The target was small ribosomal subunit protein cS23 from Euglena myxocylindracea: MQKFVWKVVCLENKIAICLDQQLADKTSPVTEYFFWPQSDAWDELNKLLESKPWITLSNRIFVLNILTDLINYWDEKKSFDQSDWPLLKEKFPDVVFIYIK

The starting binder was an antibody Fv, with heavy (HC) and light (LC) chains: VH: EVQLVESGGGLVQPGGSLRLSCAASGFYFILYHMNWVRQAPGKGLEWVGEILSIADGYTTHYAESVKGRFTISRDDSKNSLYLQMNSLKTEDTAVYYCARNFGGGGPSPEDGGYRDPWGQGTTVTVSS VL: DIVMTQTPLSLSVTPGQPASISCKSSQSLQPYPGLNFLNWVLQKPGQSPQRLIYEASNRSSGVPDRFSGSGSGTDFTLKISRVEAEDVGVYYCMQVYDLPTFGQGTKLEIK

Modelled complex:
Amino acid sequence: MQKFVWKVVCLENKIAICLDQQLADKTSPVTEYFFWPQSDAWDELNKLLESKPWITLSNRIFVLNILTDLINYWDEKKSFDQSDWPLLKEKFPDVVFIYIK
Amino acid sequence: EVQLVESGGGLVQPGGSLRLSCAASGFYFILYHMNWVRQAPGKGLEWVGEILSIADGYTTHYAESVKGRFTISRDDSKNSLYLQMNSLKTEDTAVYYCARNFGGGGPSPEDGGYRDPWGQGTTVTVSS
Amino acid sequence: DIVMTQTPLSLSVTPGQPASISCKSSQSLQPYPGLNFLNWVLQKPGQSPQRLIYEASNRSSGVPDRFSGSGSGTDFTLKISRVEAEDVGVYYCMQVYDLPTFGQGTKLEIK
Repeated sequence: MQKFVWKVVCLENKIAICLDQQLADKTSPVTEYFFWPQSDAWDELNKLLESKPWITLSNRIFVLNILTDLINYWDEKKSFDQSDWPLLKEKFPDVVFIYIK
Repeated sequence: EVQLVESGGGLVQPGGSLRLSCAASGFYFILYHMNWVRQAPGKGLEWVGEILSIADGYTTHYAESVKGRFTISRDDSKNSLYLQMNSLKTEDTAVYYCARNFGGGGPSPEDGGYRDPWGQGTTVTVSS
Repeated sequence: DIVMTQTPLSLSVTPGQPASISCKSSQSLQPYPGLNFLNWVLQKPGQSPQRLIYEASNRSSGVPDRFSGSGSGTDFTLKISRVEAEDVGVYYCMQVYDLPTFGQGTKLEIK
């Protein structure tokens, strides 16, 4: 099974979101960074991932469902801060969060 | 606009040291892996090394020709990339470029497109 | 190190005619079908290099559609459907599968 990792970098009033794929002994970016809330990233990412023939439908659905949950969480909170870390790690165990302050 | 500007080049003697800088602007520097590439006079491009972003632990890698002599670092608070060059040899004479990312991925409209920018270069001459 | 071999090393083309550059790698750059860690880079006279193609076949933003990349595994091709005067320079293939390495370069000139 292919392994994918969302990376989320928390900036002051937005998040930068990038999907990496795990290769044998390294990771490689699947996407560039997308910035939420500034772009309609879901539709663009769906089209981008669909265009990549090595990404299966089930993996695409899986990673996009995680993205949906991330975006909904961000839209309700409008920010991530250090007090959110334990909950974020528990709710999104497959996501790497980087807090920049 | 996205810019990378190298500085610190000059004339040094063999065995000497020099520190190059690369100032970044127009994008979120902290998100990106950064690279040094050099071009000897009249020759092709040669990758020197990389430093990964904070999201990937700032890991560094070097070409065998410079390993042990060159050290790459970055200061994300200053949007700056550095190359410390020690024990310089005449074959290190080149124009040195900094470049953002060499990886793929899709387009990102918010970050100035997908044209992995290079700086204009700074010249290092190692000569007696 | 992965060795990248370009042919030809020099190319002289009449404006409006096609051009084709071959790049071969010493190892496969393809971990999955459809994913190839091969970039094409152009250095115009007196300028810094710029990326043209990533993942073997995807044009970077702002690159004209007369440039196309193809190939997989160990064999890759850059094509220019109609060469223009602004296309002069040195073209490099570059692998990013492992520690990056470049081909020798192909100098394109107008005759």

The site spanned several target strands and their neighboring loops. The heavy chain covered a hydrophobic patch including target V9, Y33, F35 and I100, while the light chain lay against target L23 and W54. The target's charged residues here included K7, D20, K26, E32 and K52.

Numbering runs sequentially along each chain, not by an antibody scheme. Every structure and every effect on binding here was a computer prediction, not a measurement.

The first mutant combined HC A55→V, D56→Q and G106→Y with LC D98→Q, and predicted binding suffered. The tyrosine settled against target V30, T31, E32 and K52, but two salt bridges disappeared: HC D56 to target K7 and LC E55 to target K52. Those losses may have outweighed the added packing. The starting design remained the running best.

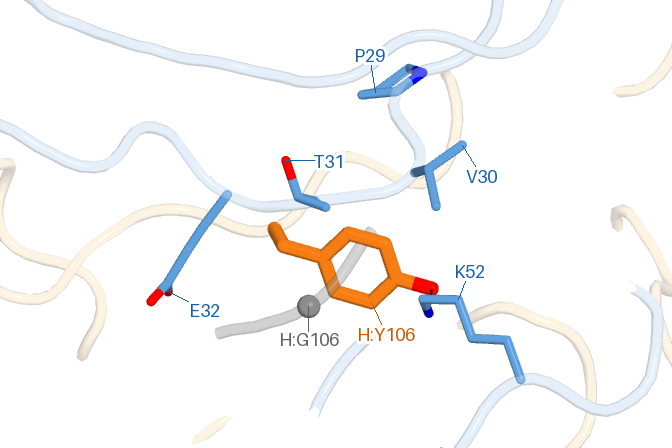
HC G106→Y near target E32 and K52, with the old binder laid onto the new pose, the old side chain gray, the new one orange and target residues blue. In every panel, a dashed line is a polar contact in that particular model; the description keeps to bonds found in a majority of the models.

My guess from the predictions was that HC E110→G with D111→S strengthened binding. The glutamate gave up its contact with target F35, while the serine formed a backbone hydrogen bond to target S28, where the aspartate had lacked a steady partner. The pose shifted, bringing HC F102 onto target P29 and E32. Shedding two negative charges and gaining flexibility may have helped this loop, CDR-H3, settle near target D20 and E32. Both edits were kept.

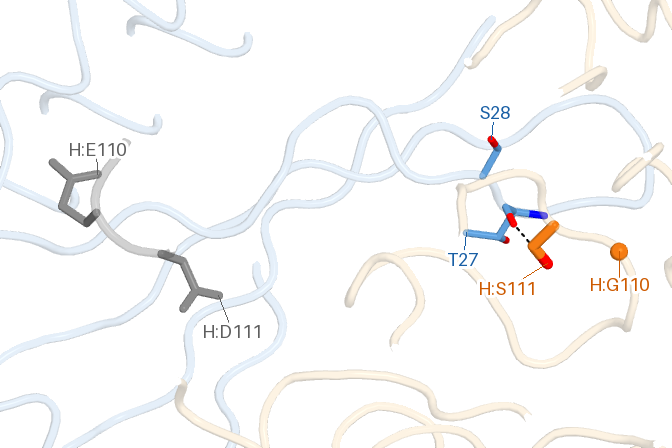
HC E110→G and D111→S near target T27 and S28, with the old binder laid onto the new pose.

Against the target, the HC A55→P and LC F37→L form was predicted to match the running best. Proline rested on target I98 as alanine had, and leucine only grazed target S28, where phenylalanine had packed. Neither edit was kept.

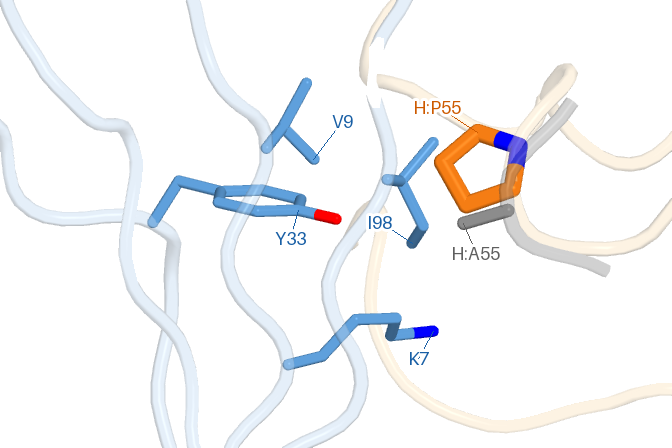
HC A55→P beside target K7, V9, Y33 and I98.

As for HC A55→P with LC Y97→D, computed binding was unaffected. Aspartate retained the backbone hydrogen bond to target K26 and replaced tyrosine's packing on that lysine with a salt bridge. Proline again met target I98. The pair was set aside.

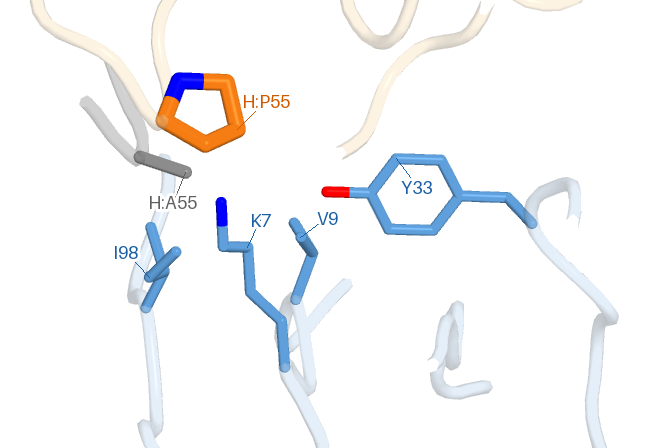
HC A55→P among target K7, V9, Y33 and I98.

My reading of the prediction was that HC I30→S and F102→S, with LC Y32→F and F37→L, left binding unchanged. The serines loosened contact with target I100 and E32, and leucine eased off target S28. LC F32 traded target W54 for Q21 and Q22. New packing, including HC Y32 on target Y33, may have compensated. Nothing was carried forward.

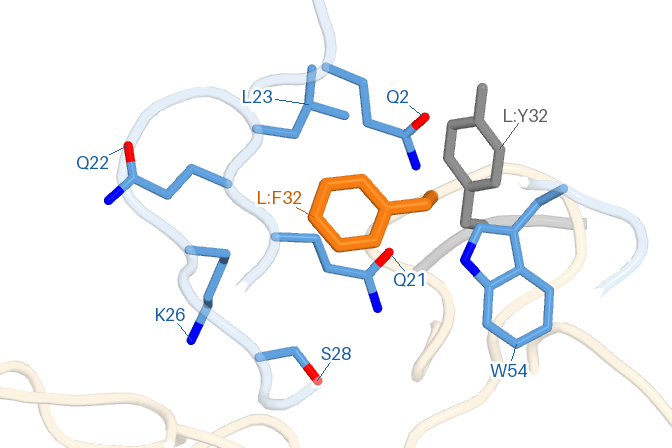
LC Y32→F near target Q21, Q22, L23 and W54.

The HC L52→K and A55→P form was predicted to perform slightly better than the running best. This time proline reached target V9 as well as I98, a reasonable fit for a small nonpolar ring. HC position 52 had no steady target contact before or after, so the contacts left lysine's role unexplained. Both edits were kept.

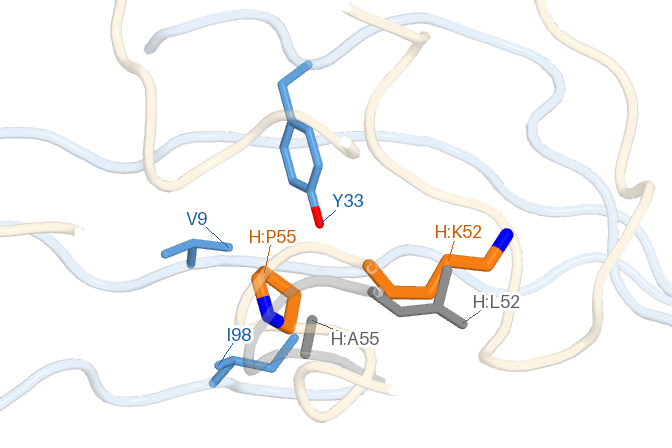
HC A55→P and L52→K, shown with target V9, Y33 and I98.

With HC G104→F and LC G34→V, predicted binding suffered badly. Both glycines had only brushed the target. Phenylalanine now pressed against target Q21, S28, P29 and V30, and valine against target P53. But the pose moved, pulling HC F102 off target P29 and E32 and HC P55 off target V9. The previous arrangement probably lacked room for the added bulk, and the edits were dropped.

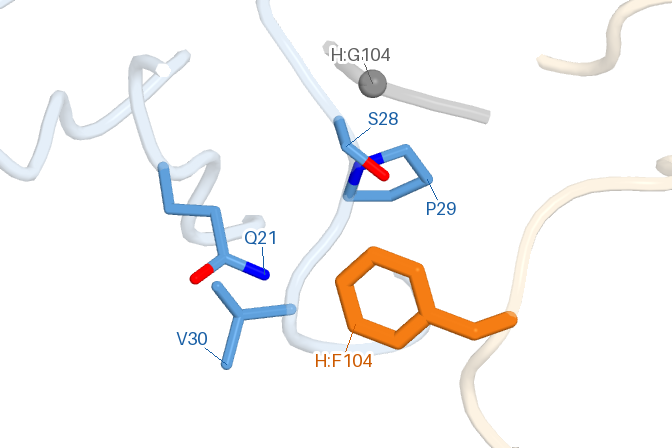
HC G104→F near target Q21, S28, P29 and V30, with the old binder laid onto the new pose.

The calculation suggested that HC G106→S with LC P33→Y weakened binding. Like their predecessors, the new residues only skimmed target T27 and W54, respectively. The cost may have been indirect, since HC I30 left target I100 and LC Y32 left target W54. Neither edit stayed.

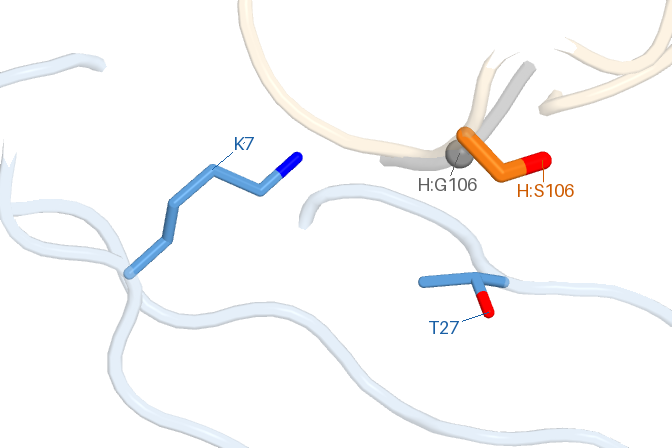
HC G106→S beside target K7 and T27.

Against the target, the HC G103→W and G105→M form was predicted to do worse than the running best. Tryptophan found target P29 and methionine found target E32, but the backbone hydrogen bonds from HC G105 to target K7 and D20 vanished as the pose shifted. Large side chains plausibly kept the loop's backbone from approaching closely. Both were discarded.

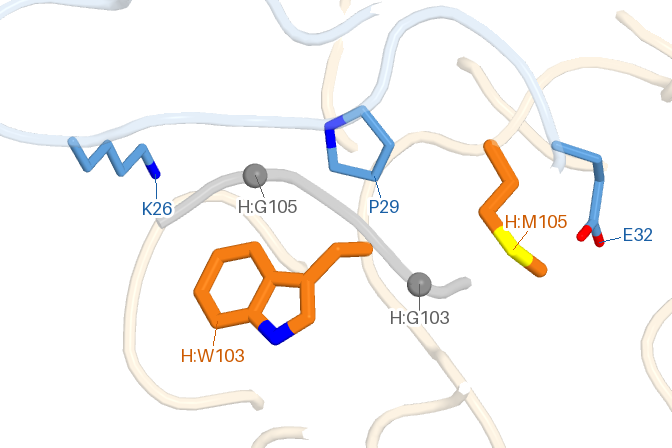
HC G103→W and G105→M near target K26, P29 and E32, with the old binder laid onto the new pose.

When it came to HC G103→F with LC Y32→F, modelled binding fell sharply. The light-chain ring kept its partners, target Q2, L23 and W54. HC F103 leaned on target P29, which glycine had merely grazed, and HC F102 again lost target P29 and E32 in a shifted pose. Crowding in CDR-H3 seemed the likelier cause, though no mutant isolated it. The running best stood.

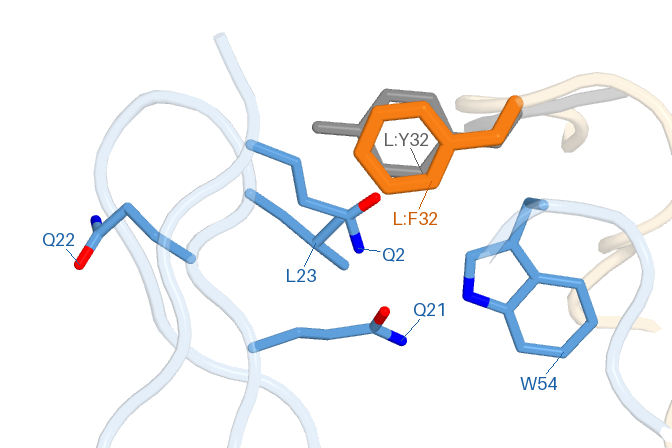
LC Y32→F beside target Q2, L23 and W54.

My guess from the modelling was that HC S111→D with Y114→D weakened binding. Restoring HC D111 exchanged the backbone hydrogen bond to target S28 for contact with target F35. Removing the tyrosine cost both packing and a hydrogen bond with target E32, and the pose moved. Added negative charge may have been unwelcome near that glutamate. The edits were dropped.

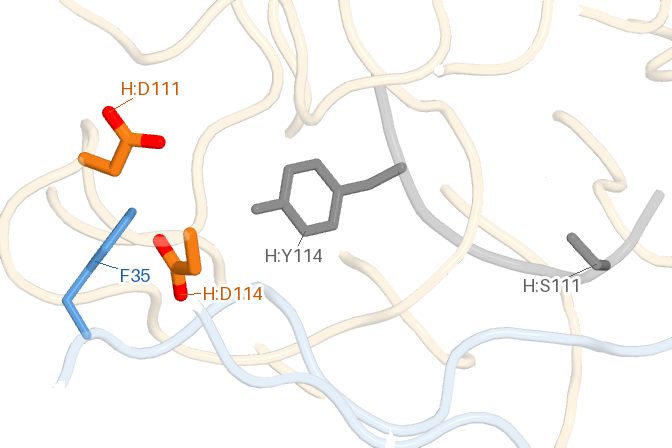
HC S111→D and Y114→D with target F35, the old binder laid onto the new pose.

The HC P55→F and LC E55→L form fell short of the running best in the prediction. Phenylalanine added target I100 to proline's partners, and leucine sat closer to target W54 than glutamate had. However, HC I54 lost target I100 and HC D56 lost its salt bridge to target K7. The larger ring may have displaced its neighbors. Neither edit was kept.

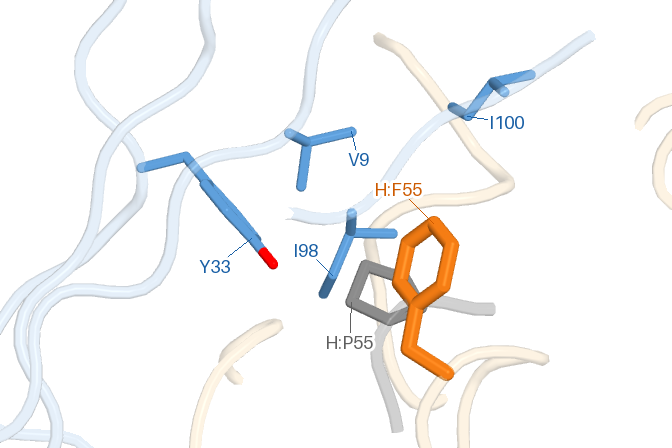
HC P55→F beside target V9, Y33, I98 and I100.

For HC H33→S, F102→P and R115→F with LC V96→T, predicted binding was unaffected. Proline held onto target E32 but lacked phenylalanine's contact with target P29. The other positions had no lasting target contact in either form, and the running best stayed.

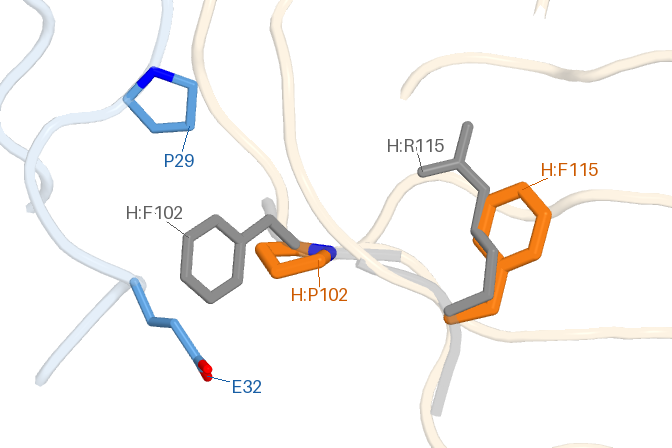
HC F102→P and R115→F, shown with target P29 and E32.

I read HC Y28→T with P55→A as leaving predicted binding unchanged. Threonine kept target F35 but lost tyrosine's packing and hydrogen bond with target K14. Alanine kept target I98 but lost V9. Those lost contacts appeared dispensable here, though the edits were not adopted.

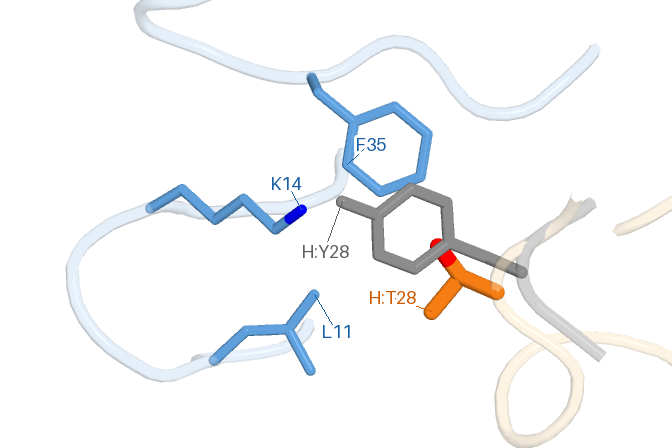
HC Y28→T near target L11, K14 and F35.

Against the target, the HC Y28→T and P109→W form was computed to be on a par with the running best. Threonine again retained only target F35. Tryptophan found no steady partner where proline had brushed target K26, so its bulk apparently went unused. Neither edit was taken up.

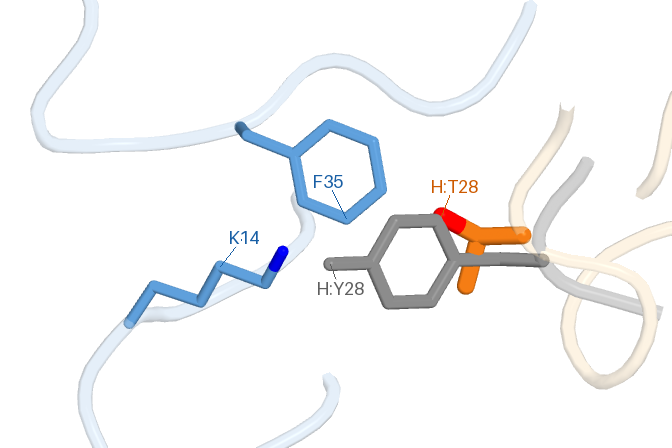
HC Y28→T beside target K14 and F35.

On the matter of HC Y28→M with LC F37→H, predicted binding held level. Methionine lay against target L11 and F35, giving up K14. Histidine swapped phenylalanine's packing on target L23 for a hydrogen bond to target S28. The exchanges seemed to balance, and the running best stood.

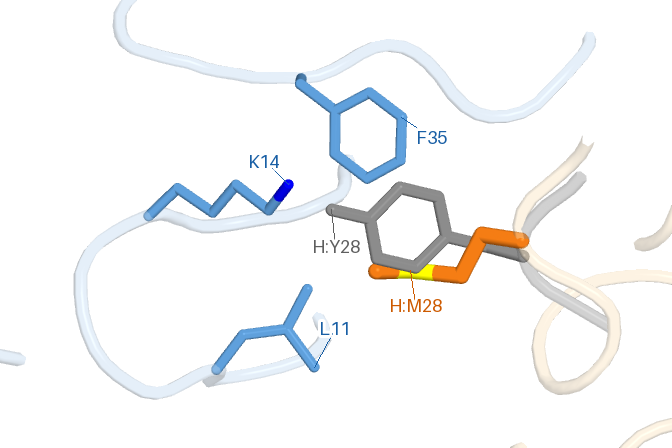
HC Y28→M near target L11, K14 and F35.

My guess from the predictions was that HC Y58→S and F102→P, with LC F37→L and Y97→D, strengthened binding slightly. Aspartate added a salt bridge to the existing backbone bond with target K26. Proline kept target E32 but not P29, leucine let go of target L23, and HC position 58 still had no steady contact. The salt bridge was a tempting explanation, but it had appeared earlier without a gain, so no single edit could claim the credit. All four were kept.

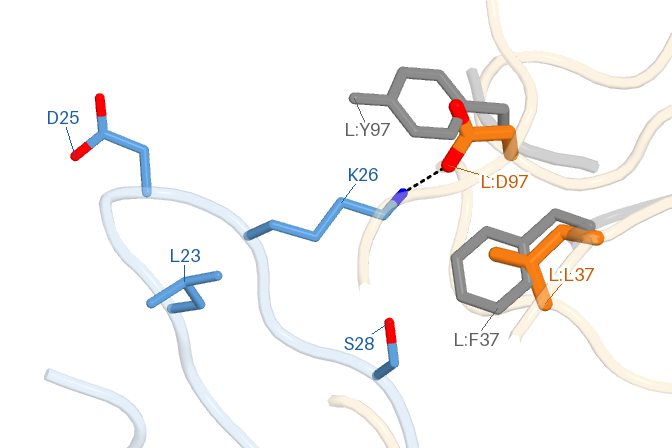
LC Y97→D and F37→L near target L23, D25, K26 and S28.

That mutant was the best design overall: VH: EVQLVESGGGLVQPGGSLRLSCAASGFYFILYHMNWVRQAPGKGLEWVGEIKSIPDGSTTHYAESVKGRFTISRDDSKNSLYLQMNSLKTEDTAVYYCARNPGGGGPSPGSGGYRDPWGQGTTVTVSS VL: DIVMTQTPLSLSVTPGQPASISCKSSQSLQPYPGLNLLNWVLQKPGQSPQRLIYEASNRSSGVPDRFSGSGSGTDFTLKISRVEAEDVGVYYCMQVDDLPTFGQGTKLEIK

It carried HC L52→K, A55→P, Y58→S, F102→P, E110→G and D111→S, plus LC F37→L and Y97→D. Its predicted binding was far better than the starting design's, and its interface was modelled with confidence.

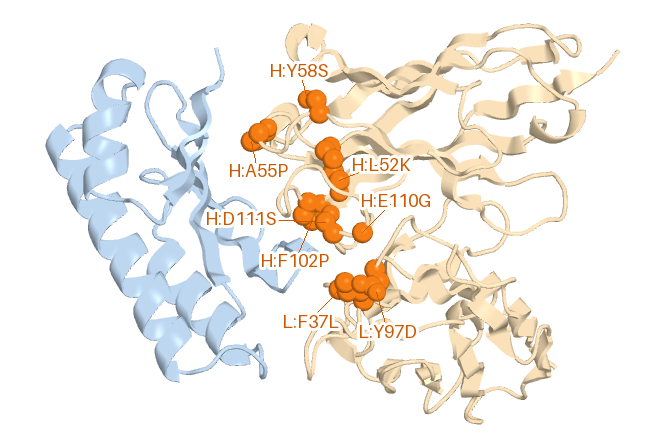
The final complex, with the target pale blue, the binder pale orange and side chains that differ from the start as orange spheres.

For this target, the predictions favored nonpolar cover over two patches. HC Y28, I30, L31, I54 and a compact P55 covered the one around target V9, Y33, F35, I98 and I100, although HC position 28 also tolerated threonine or methionine. LC Y32 and L35 covered target L23 and W54. Around these, the favored design paired acids with lysines: HC D56 with target K7, LC E55 with target K52 and LC D97 with target K26.

In CDR-H3, the predictions favored glycines at HC 103 to 106, small neutral residues at HC 110 and 111, and HC Y114 hydrogen-bonded to target E32, with proline or phenylalanine at HC 102 alongside. They argued against acids at HC 110, 111 and 114, and against new packing that cost the salt bridge to target K7. Above all, they argued against filling in the glycine stretch: every mutant that did so fared worse, though each carried more than one edit.